The target is Protein C10 from Pancrustacea.

Target sequence: MNDCVLRFDAEKAREACTEILAALSQPGNAERLARARELAGTDMVKVMREVFPIVTQIQLEVIQRFGFPGDGEGAAQFLQLVRSLEKEDGEVGRLSDQVRAHFLPPMTAPIHSIPASSTPQCNGASQP

Starting nanobody sequence: EVQLLESGGGEVQPGGSLRLSCAASGFTISRESMSWYRQAPGKQREWVSTIFSNGVTFYAESVKGRFTISRDNAKNTLYLQMSSLRAEDTAVYYCARIDALIIINNKFYIDVWGQGTLVTVKP

A model of the two together, with the target as the first chain:
């Protein structure tokens, strides 16, 4: 065991994911992401090029404080450990799913999706 | 144990169609983002298509309009429907689970690979 390095455990994983989510929600970062998403629209190439790198950079800045390299290798190490820890800790799983959601492109309607308002009982009863 | 097993490859004439299948075990495919990659002889493995966990699909320009990625959650299986096949589509096709937490150098992080299935389009 390396004396200088703390083991990355479920508690650290929960803390890291929480800090990533907090960083993504900070007003400056949230504005950067919103503007990038608006400019990219539904163009998948632009989302991959303009939006996801911002999310990755914020994630890298956080995980460096947890001892990971601030590059793609560090992000990969972080993800592998989180995947392992999700099996042991349901809260790690819930938090990491929220982080992963920021790396999803804008949602399109599923083939058979029916919005709530498309049924008669939802039309009148569920509106304010 | 997490595993991916591809099937459905074979020989086909130009203009033909094939459907590739990728059976997943050890995880629930509908909760994951999944991709197809391919590798032609002597070339680097290249990305073909992705279906994200939220159902959004994305395609390489070379296959757009000809290939369709889909999944059957009840069978825990990923599909690639290939149409209008061309000689340049000849390759071993690989199913992959991606982790969408990383987009480094415009590439997904792949944490599980399948074994591959060969598609040959006769010249």
């Amino acid at each position: 065991m390396n004396d200088c390095v703390l083991r990355f455990d479920a508690e650290k994983a929960r803390e890291a994911c929480t800090e990533i989510l907090a960083a993504l929600s900070q007003p400056g970062n949230a504005e950067r992401l919103a503007r990038a998403r608006e400019l990219a629209g539904t163009d998948m190439v632009k989302v991959m090029r303009e939006v996801f790198p911002i999310v990755t950079q914020i994630q890298l800045e956080v995980i460096q404080r947890f001892g990971f390299p601030g590059d793609g290798e560090g992000a990969a190490q972080f993800l592998q450990l989180v995947r392992s820890l999700e099996k042991e800790d349901g809260e790690v799983g819930r938090l990491s799913d929220q982080v992963r959601a920021h790396f999803l492109p804008p949602m399109t309607a599923p083939i058979h999706s029916i919005p709530a308002s498309s049924t008669p009982q939802c039309n009148g009863a569920s509106q304010p | 144990e997490v595993q991916l097993l591809e099937s459905g490859g074979g020989e086909v004439q130009p203009g033909g169609s094939l459907r590739l299948s990728c059976a997943a075990s050890g995880f629930t495919i509908s909760r994951e983002s999944m991709s197809w990659y391919r590798q032609a002889p002597g070339k680097q493995r290249e990305w073909v298509s992705t279906i994200f966990s939220n159902g959004v699909t994305f395609y390489a320009e070379s296959v757009k309009g000809r290939f369709t990625i889909s999944r059957d959650n009840a069978k825990n299986t990923l599909y690639l429907q290939m149409s209008s096949l061309r000689a340049e589509d000849t390759a071993v096709y690989y199913c992959a689970r991606i982790d969408a937490l990383i987009i480094i150098n415009n590439k997904f992080y792949i944490d599980v690979w399948g074994q591959g299935t060969l598609v040959t389009v006769k010249p």

Every structure and binding effect described here is computed, not measured.

## Round 1: CDR2 and CDR3

What does Asn54→Asp + Phe58→Leu + Ala100→Leu do for the nanobody? Predicted affinity increases, and this variant becomes the reference, the design on which further mutations are made.

In CDR3, Ala100 only grazes target Phe103, whereas leucine rests against both Phe103 and Arg100. In CDR2, Asp54 loses a hydrogen bond to the target's Pro105 backbone, and Leu58 trades target Val45 and Met48 for Pro105. The binder resettles, bringing its Leu101 against target Phe78, Val82 and Ser96. Better hydrophobic burial may explain the gain, but no single mutation can take the credit.

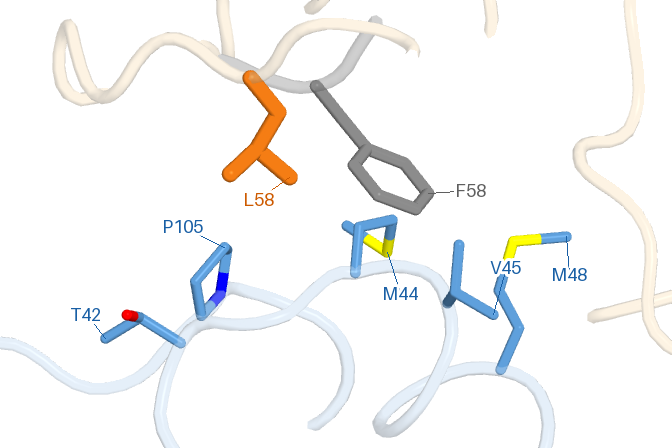
Phe58→Leu near target Met44, Val45, Met48 and Pro105, with the old side chain gray, the new one orange and target residues blue. In every panel, a dashed line is a polar contact in that particular model; some don't hold up in repeat predictions, and the text doesn't count them.

## Round 2: Position 53

Does one added methyl group in CDR2, Ser53→Thr, matter? It is predicted to improve binding and is carried forward. Serine has no lasting contact, while threonine brushes target Leu104. So faint a contact hardly explains the gain; the branched side chain may help shape the loop.

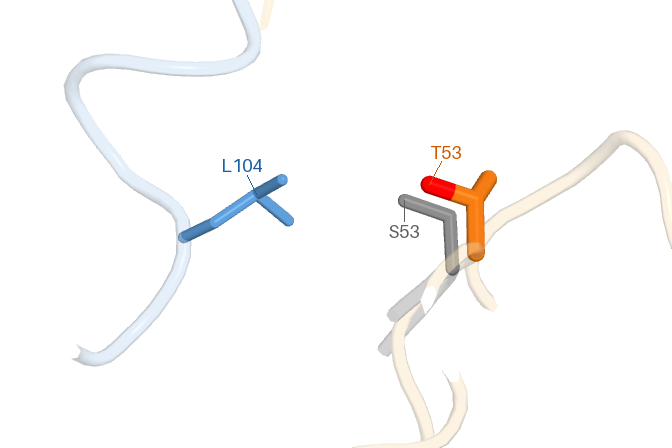
Ser53→Thr beside target Leu104.

## Round 3: Three aromatic residues

How does Tyr59→Arg + Phe108→Asn + Tyr109→His fare? It scores far below the reference and is dropped.

In the reference, binder Tyr59 has no stable partner, but CDR3's Phe108 lies against target Met44, Met48 and Phe52, and Tyr109 against target Ala76 and Leu79. The variant cannot be placed reliably, so its contacts are unknown. More polar side chains probably suit these greasy surfaces poorly.

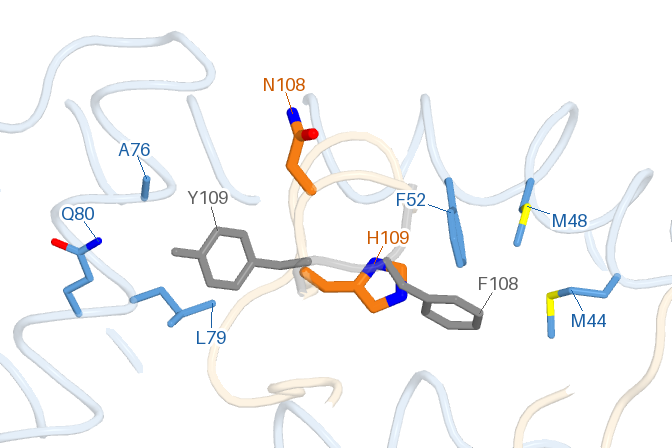
Phe108→Asn + Tyr109→His, overlaid on the reference pose, near target Met44, Met48, Phe52, Ala76 and Leu79.

## Round 4: Positions 59, 97 and 106

What about Tyr59→Phe + Arg97→His + Asn106→Ser? Predicted affinity decreases, so the reference stands.

His97 removes a positive charge close to target Arg83, which looks helpful on paper. Binder position 59 still lacks a consistent contact, and Ser106 meets target Pro53 as asparagine does. These contacts leave the decline unexplained.

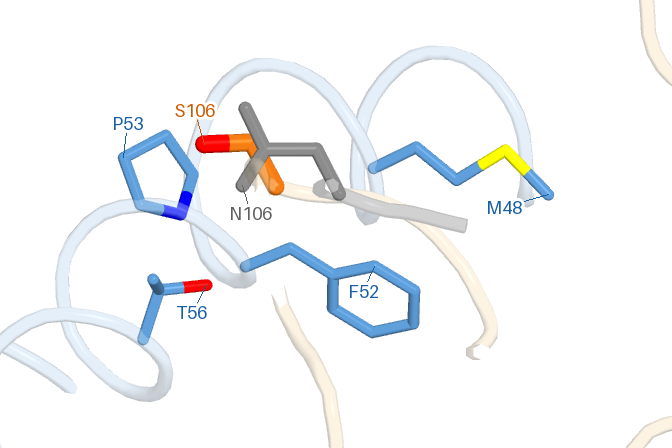
Asn106→Ser near target Phe52, Pro53 and Thr56.

## Round 5: Positions 52 and 109

Which way does Phe52→Tyr + Tyr109→Ser go? It gives a poorer predicted binder and is set aside.

Either ring at binder position 52 contacts target Leu104 and Pro105. Ser109, however, loses target Ala76 and scarcely reaches Leu79, which also loses contact with binder Ile102. Uncovering that leucine is a plausible cost, though the new hydroxyl at 52 could contribute.

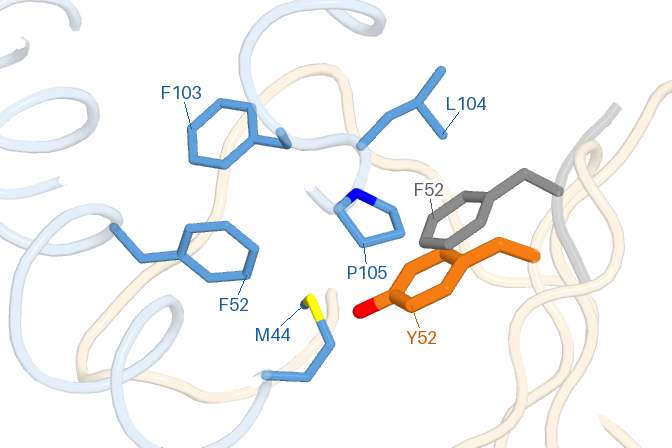
Binder Phe52→Tyr near target Met44, Leu104 and Pro105.

## Round 6: Positions 58 and 103

What follows from Leu58→Phe + Ile103→Ser? The pair scores above the reference and replaces it.

The restored Phe58 keeps target Met44 and Pro105 and adds Thr42. Ser103 stays against target Phe52 and Phe103, but loses the backbone hydrogen bonds to target Thr56 and Gln59, and some contacts elsewhere disappear. The ring's wider reach may outweigh these losses, but the contacts do not settle which mutation helps.

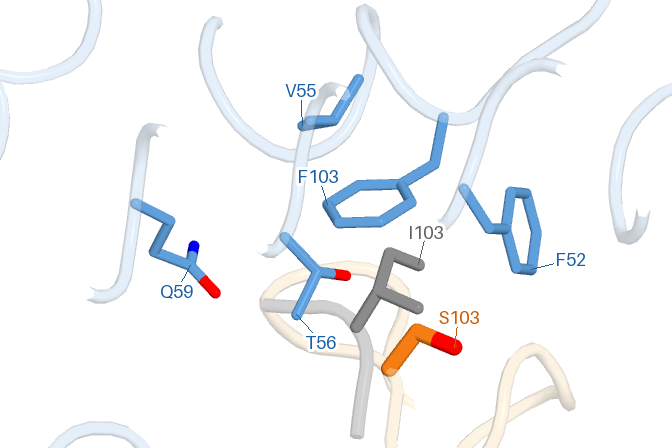
Binder Ile103→Ser among target Phe52, Thr56, Gln59 and Phe103.

## Round 7: The middle of CDR3

Where does Ile102→Phe + Ile104→Leu + Lys107→Glu lead? It is predicted to impair binding and is not kept.

Ile102 contacts target Ala75 and Leu79; phenylalanine gives up Leu79 while reaching Thr56, Gln59, Leu60, Ile63 and Phe78. Binder Leu104 stays at target Gly72, and Glu107 remains peripheral. Crowding, the lost leucine contact or the reversed charge could be responsible. Touching more of the target is no guarantee of a gain.

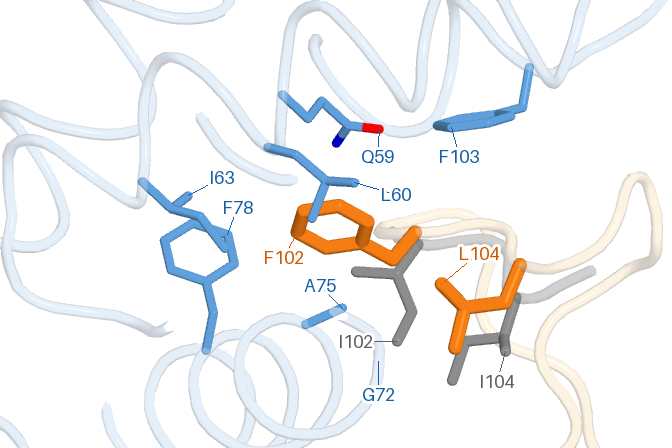
Ile102→Phe + Ile104→Leu near target Gln59, Leu60, Ile63, Gly72, Ala75 and Phe78.

## Round 8: Position 101

What does Leu101→Phe change? Predicted affinity stays about level, and the reference keeps leucine.

Both side chains occupy a pocket lined by target Phe78, Leu79, Val82, Ser96, Val99 and Arg100, while the binder backbone hydrogen-bonds to target Gln59. The ring also reaches target Cys17. The pocket seems to accept this bulk without rewarding it.

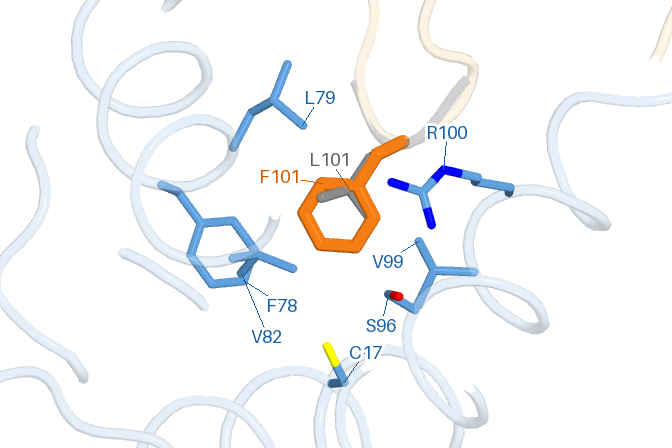
Leu101→Phe among target Cys17, Phe78, Leu79, Val82 and Val99.

## Round 9: Positions 106 and 108

How does the design respond to Asn106→Lys + Phe108→Tyr? Predicted affinity decreases sharply, and neither mutation is retained.

Lys106 preserves the contact with target Pro53. Tyr108 gains a hydrogen bond to the target's Phe103 backbone but loses Met48. That bond may not repay the cost of burying a hydroxyl in a nonpolar patch, although the lysine cannot be ruled out.

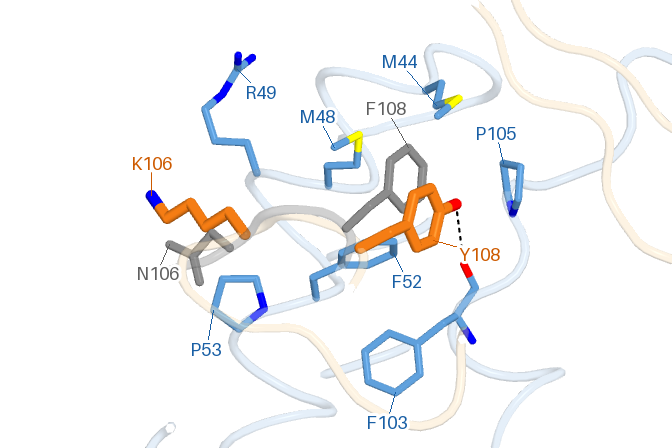
Asn106→Lys + Phe108→Tyr near target Met44, Met48, Phe52, Pro53 and Phe103.

## Round 10: Two phenylalanines

And Phe58→Leu + Phe108→His? This is a far poorer predicted binder, leaving the reference unchanged.

Both original rings lean on target Met44 and its surroundings, and the variant has no dependable modelled placement. Since Leu58 is tolerated in earlier references, suspicion falls mainly on the smaller, more polar ring at 108.

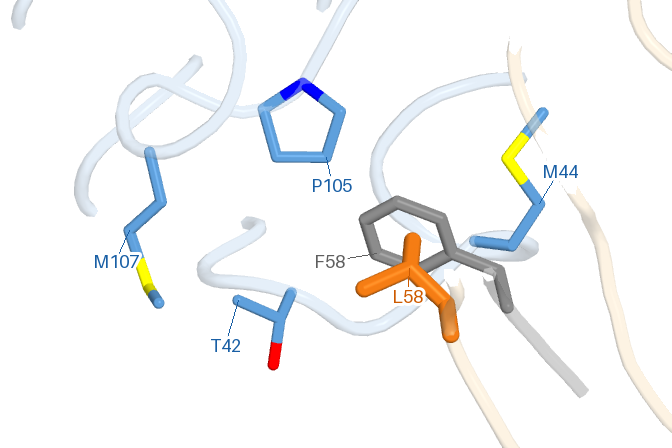
Phe58→Leu near target Thr42, Met44 and Pro105.

## Round 11: Three longer side chains

What comes of Val56→Ile + Asp99→Glu + Ser103→Arg? The variant scores far below the reference and is discarded.

Glu99 retains salt bridges to target Arg83 and Arg100, and binder Arg103 still meets target Phe52 and Phe103. Yet the binder moves: position 56 exchanges target Met107 for a glancing contact with Thr108, and Phe58 leaves target Thr42. The longer side chains may force a less comfortable fit.

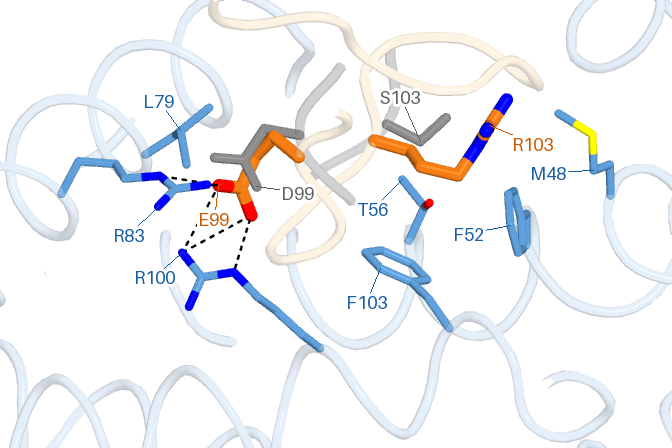
Asp99→Glu + Ser103→Arg near target Phe52, Arg83, Arg100 and Phe103.

## Round 12: Position 99

What does Asp99→Ser do alone? It is predicted to impair binding severely, so aspartate stays.

Serine keeps the contact with target Leu79 but loses the salt bridges to Arg83 and Arg100. Binder Arg97 also comes up against target Arg83. The carboxylate probably both holds the target's arginines and offsets the positive charge gathered here.

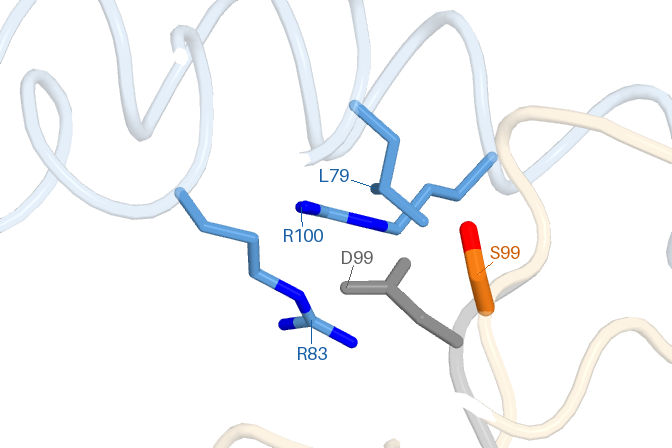
Asp99→Ser beside target Leu79, Arg83 and Arg100.

## Round 13: Positions 100 and 107

Does Leu100→Phe + Lys107→Ala make a difference? It scores about even with the reference and is not adopted.

Phe100 keeps target Arg100 and Leu104 but loses Phe103, and binder position 107 only skims the target either way. Contacts gained and lost elsewhere may balance, as may the two mutations themselves.

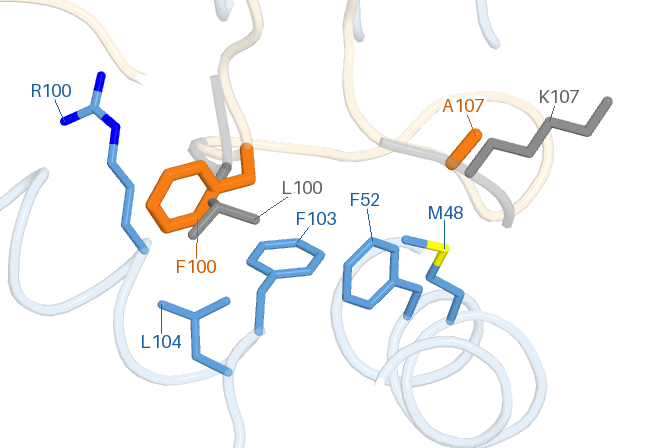
Leu100→Phe + Lys107→Ala near target Phe52, Arg100, Phe103 and Leu104.

## Round 14: Position 108

What happens with Phe108→Val? Predicted affinity decreases steeply, and phenylalanine remains.

Valine still touches target Phe52 but loses Met44 and Met48, and the binder changes position. This lone mutation suggests that being nonpolar is not enough: the side chain must also span the patch.

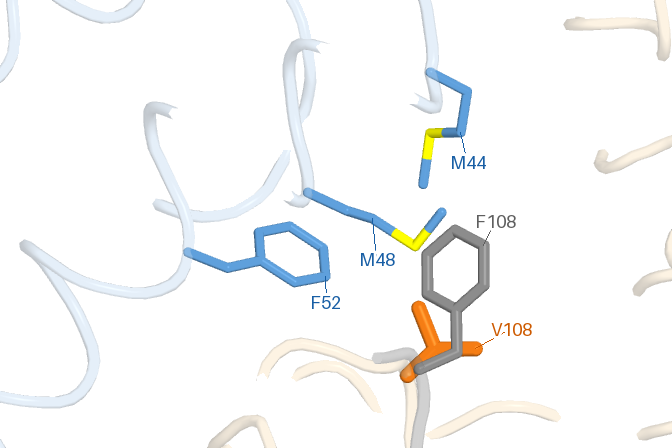
Phe108→Val beside target Met44, Met48 and Phe52.

## Round 15: Tryptophan at 101

How does Leu101→Trp compare? It makes a much poorer predicted binder and is not kept.

Like phenylalanine, tryptophan reaches target Cys17, but it loses Val82. Along CDR3, Leu100, Ser103 and Asn106 part from target Arg100, Phe103 and Pro53, respectively. The double ring probably overfills the pocket and disturbs the loop.

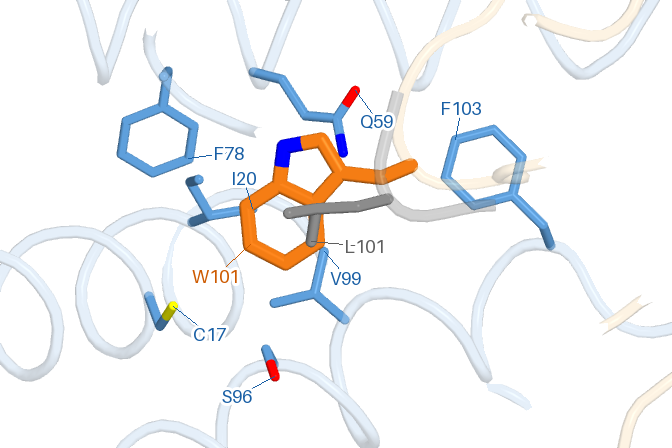
Leu101→Trp among target Cys17, Gln59, Phe78, Ser96 and Val99.

## What the predictions favor

The best design comes from round 6 and scores far above the start. It carries Ser53→Thr + Asn54→Asp + Ala100→Leu + Ile103→Ser, with position 58 back to phenylalanine.

Final sequence: EVQLLESGGGEVQPGGSLRLSCAASGFTISRESMSWYRQAPGKQREWVSTIFTDGVTFYAESVKGRFTISRDNAKNTLYLQMSSLRAEDTAVYYCARIDLLISINNKFYIDVWGQGTLVTVKP

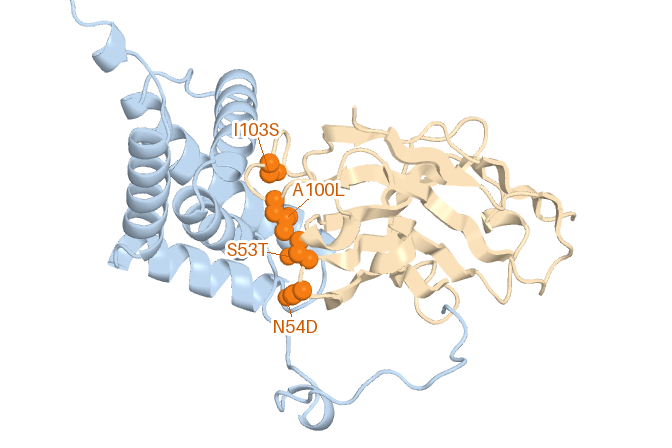
The final complex, with the target pale blue, the binder pale orange and side chains that differ from the start as orange spheres.

The predictions favor a largely hydrophobic CDR3 with a well-placed acid. The clearest preferences are Asp99 to pair with target Arg83 and Arg100, Phe108 to span target Met44, Met48 and Phe52, and leucine or phenylalanine at 101 for the pocket by target Phe78. In CDR2, threonine is favored over serine at 53. Binder Phe58, Leu100, Ile102, Ser103 and Tyr109 have support only from combined mutations.

For predicted affinity, avoid removing the charge at 99, placing tryptophan at 101, or shrinking Phe108. More polar residues at 108 also look unfavorable, though they appear only alongside other mutations.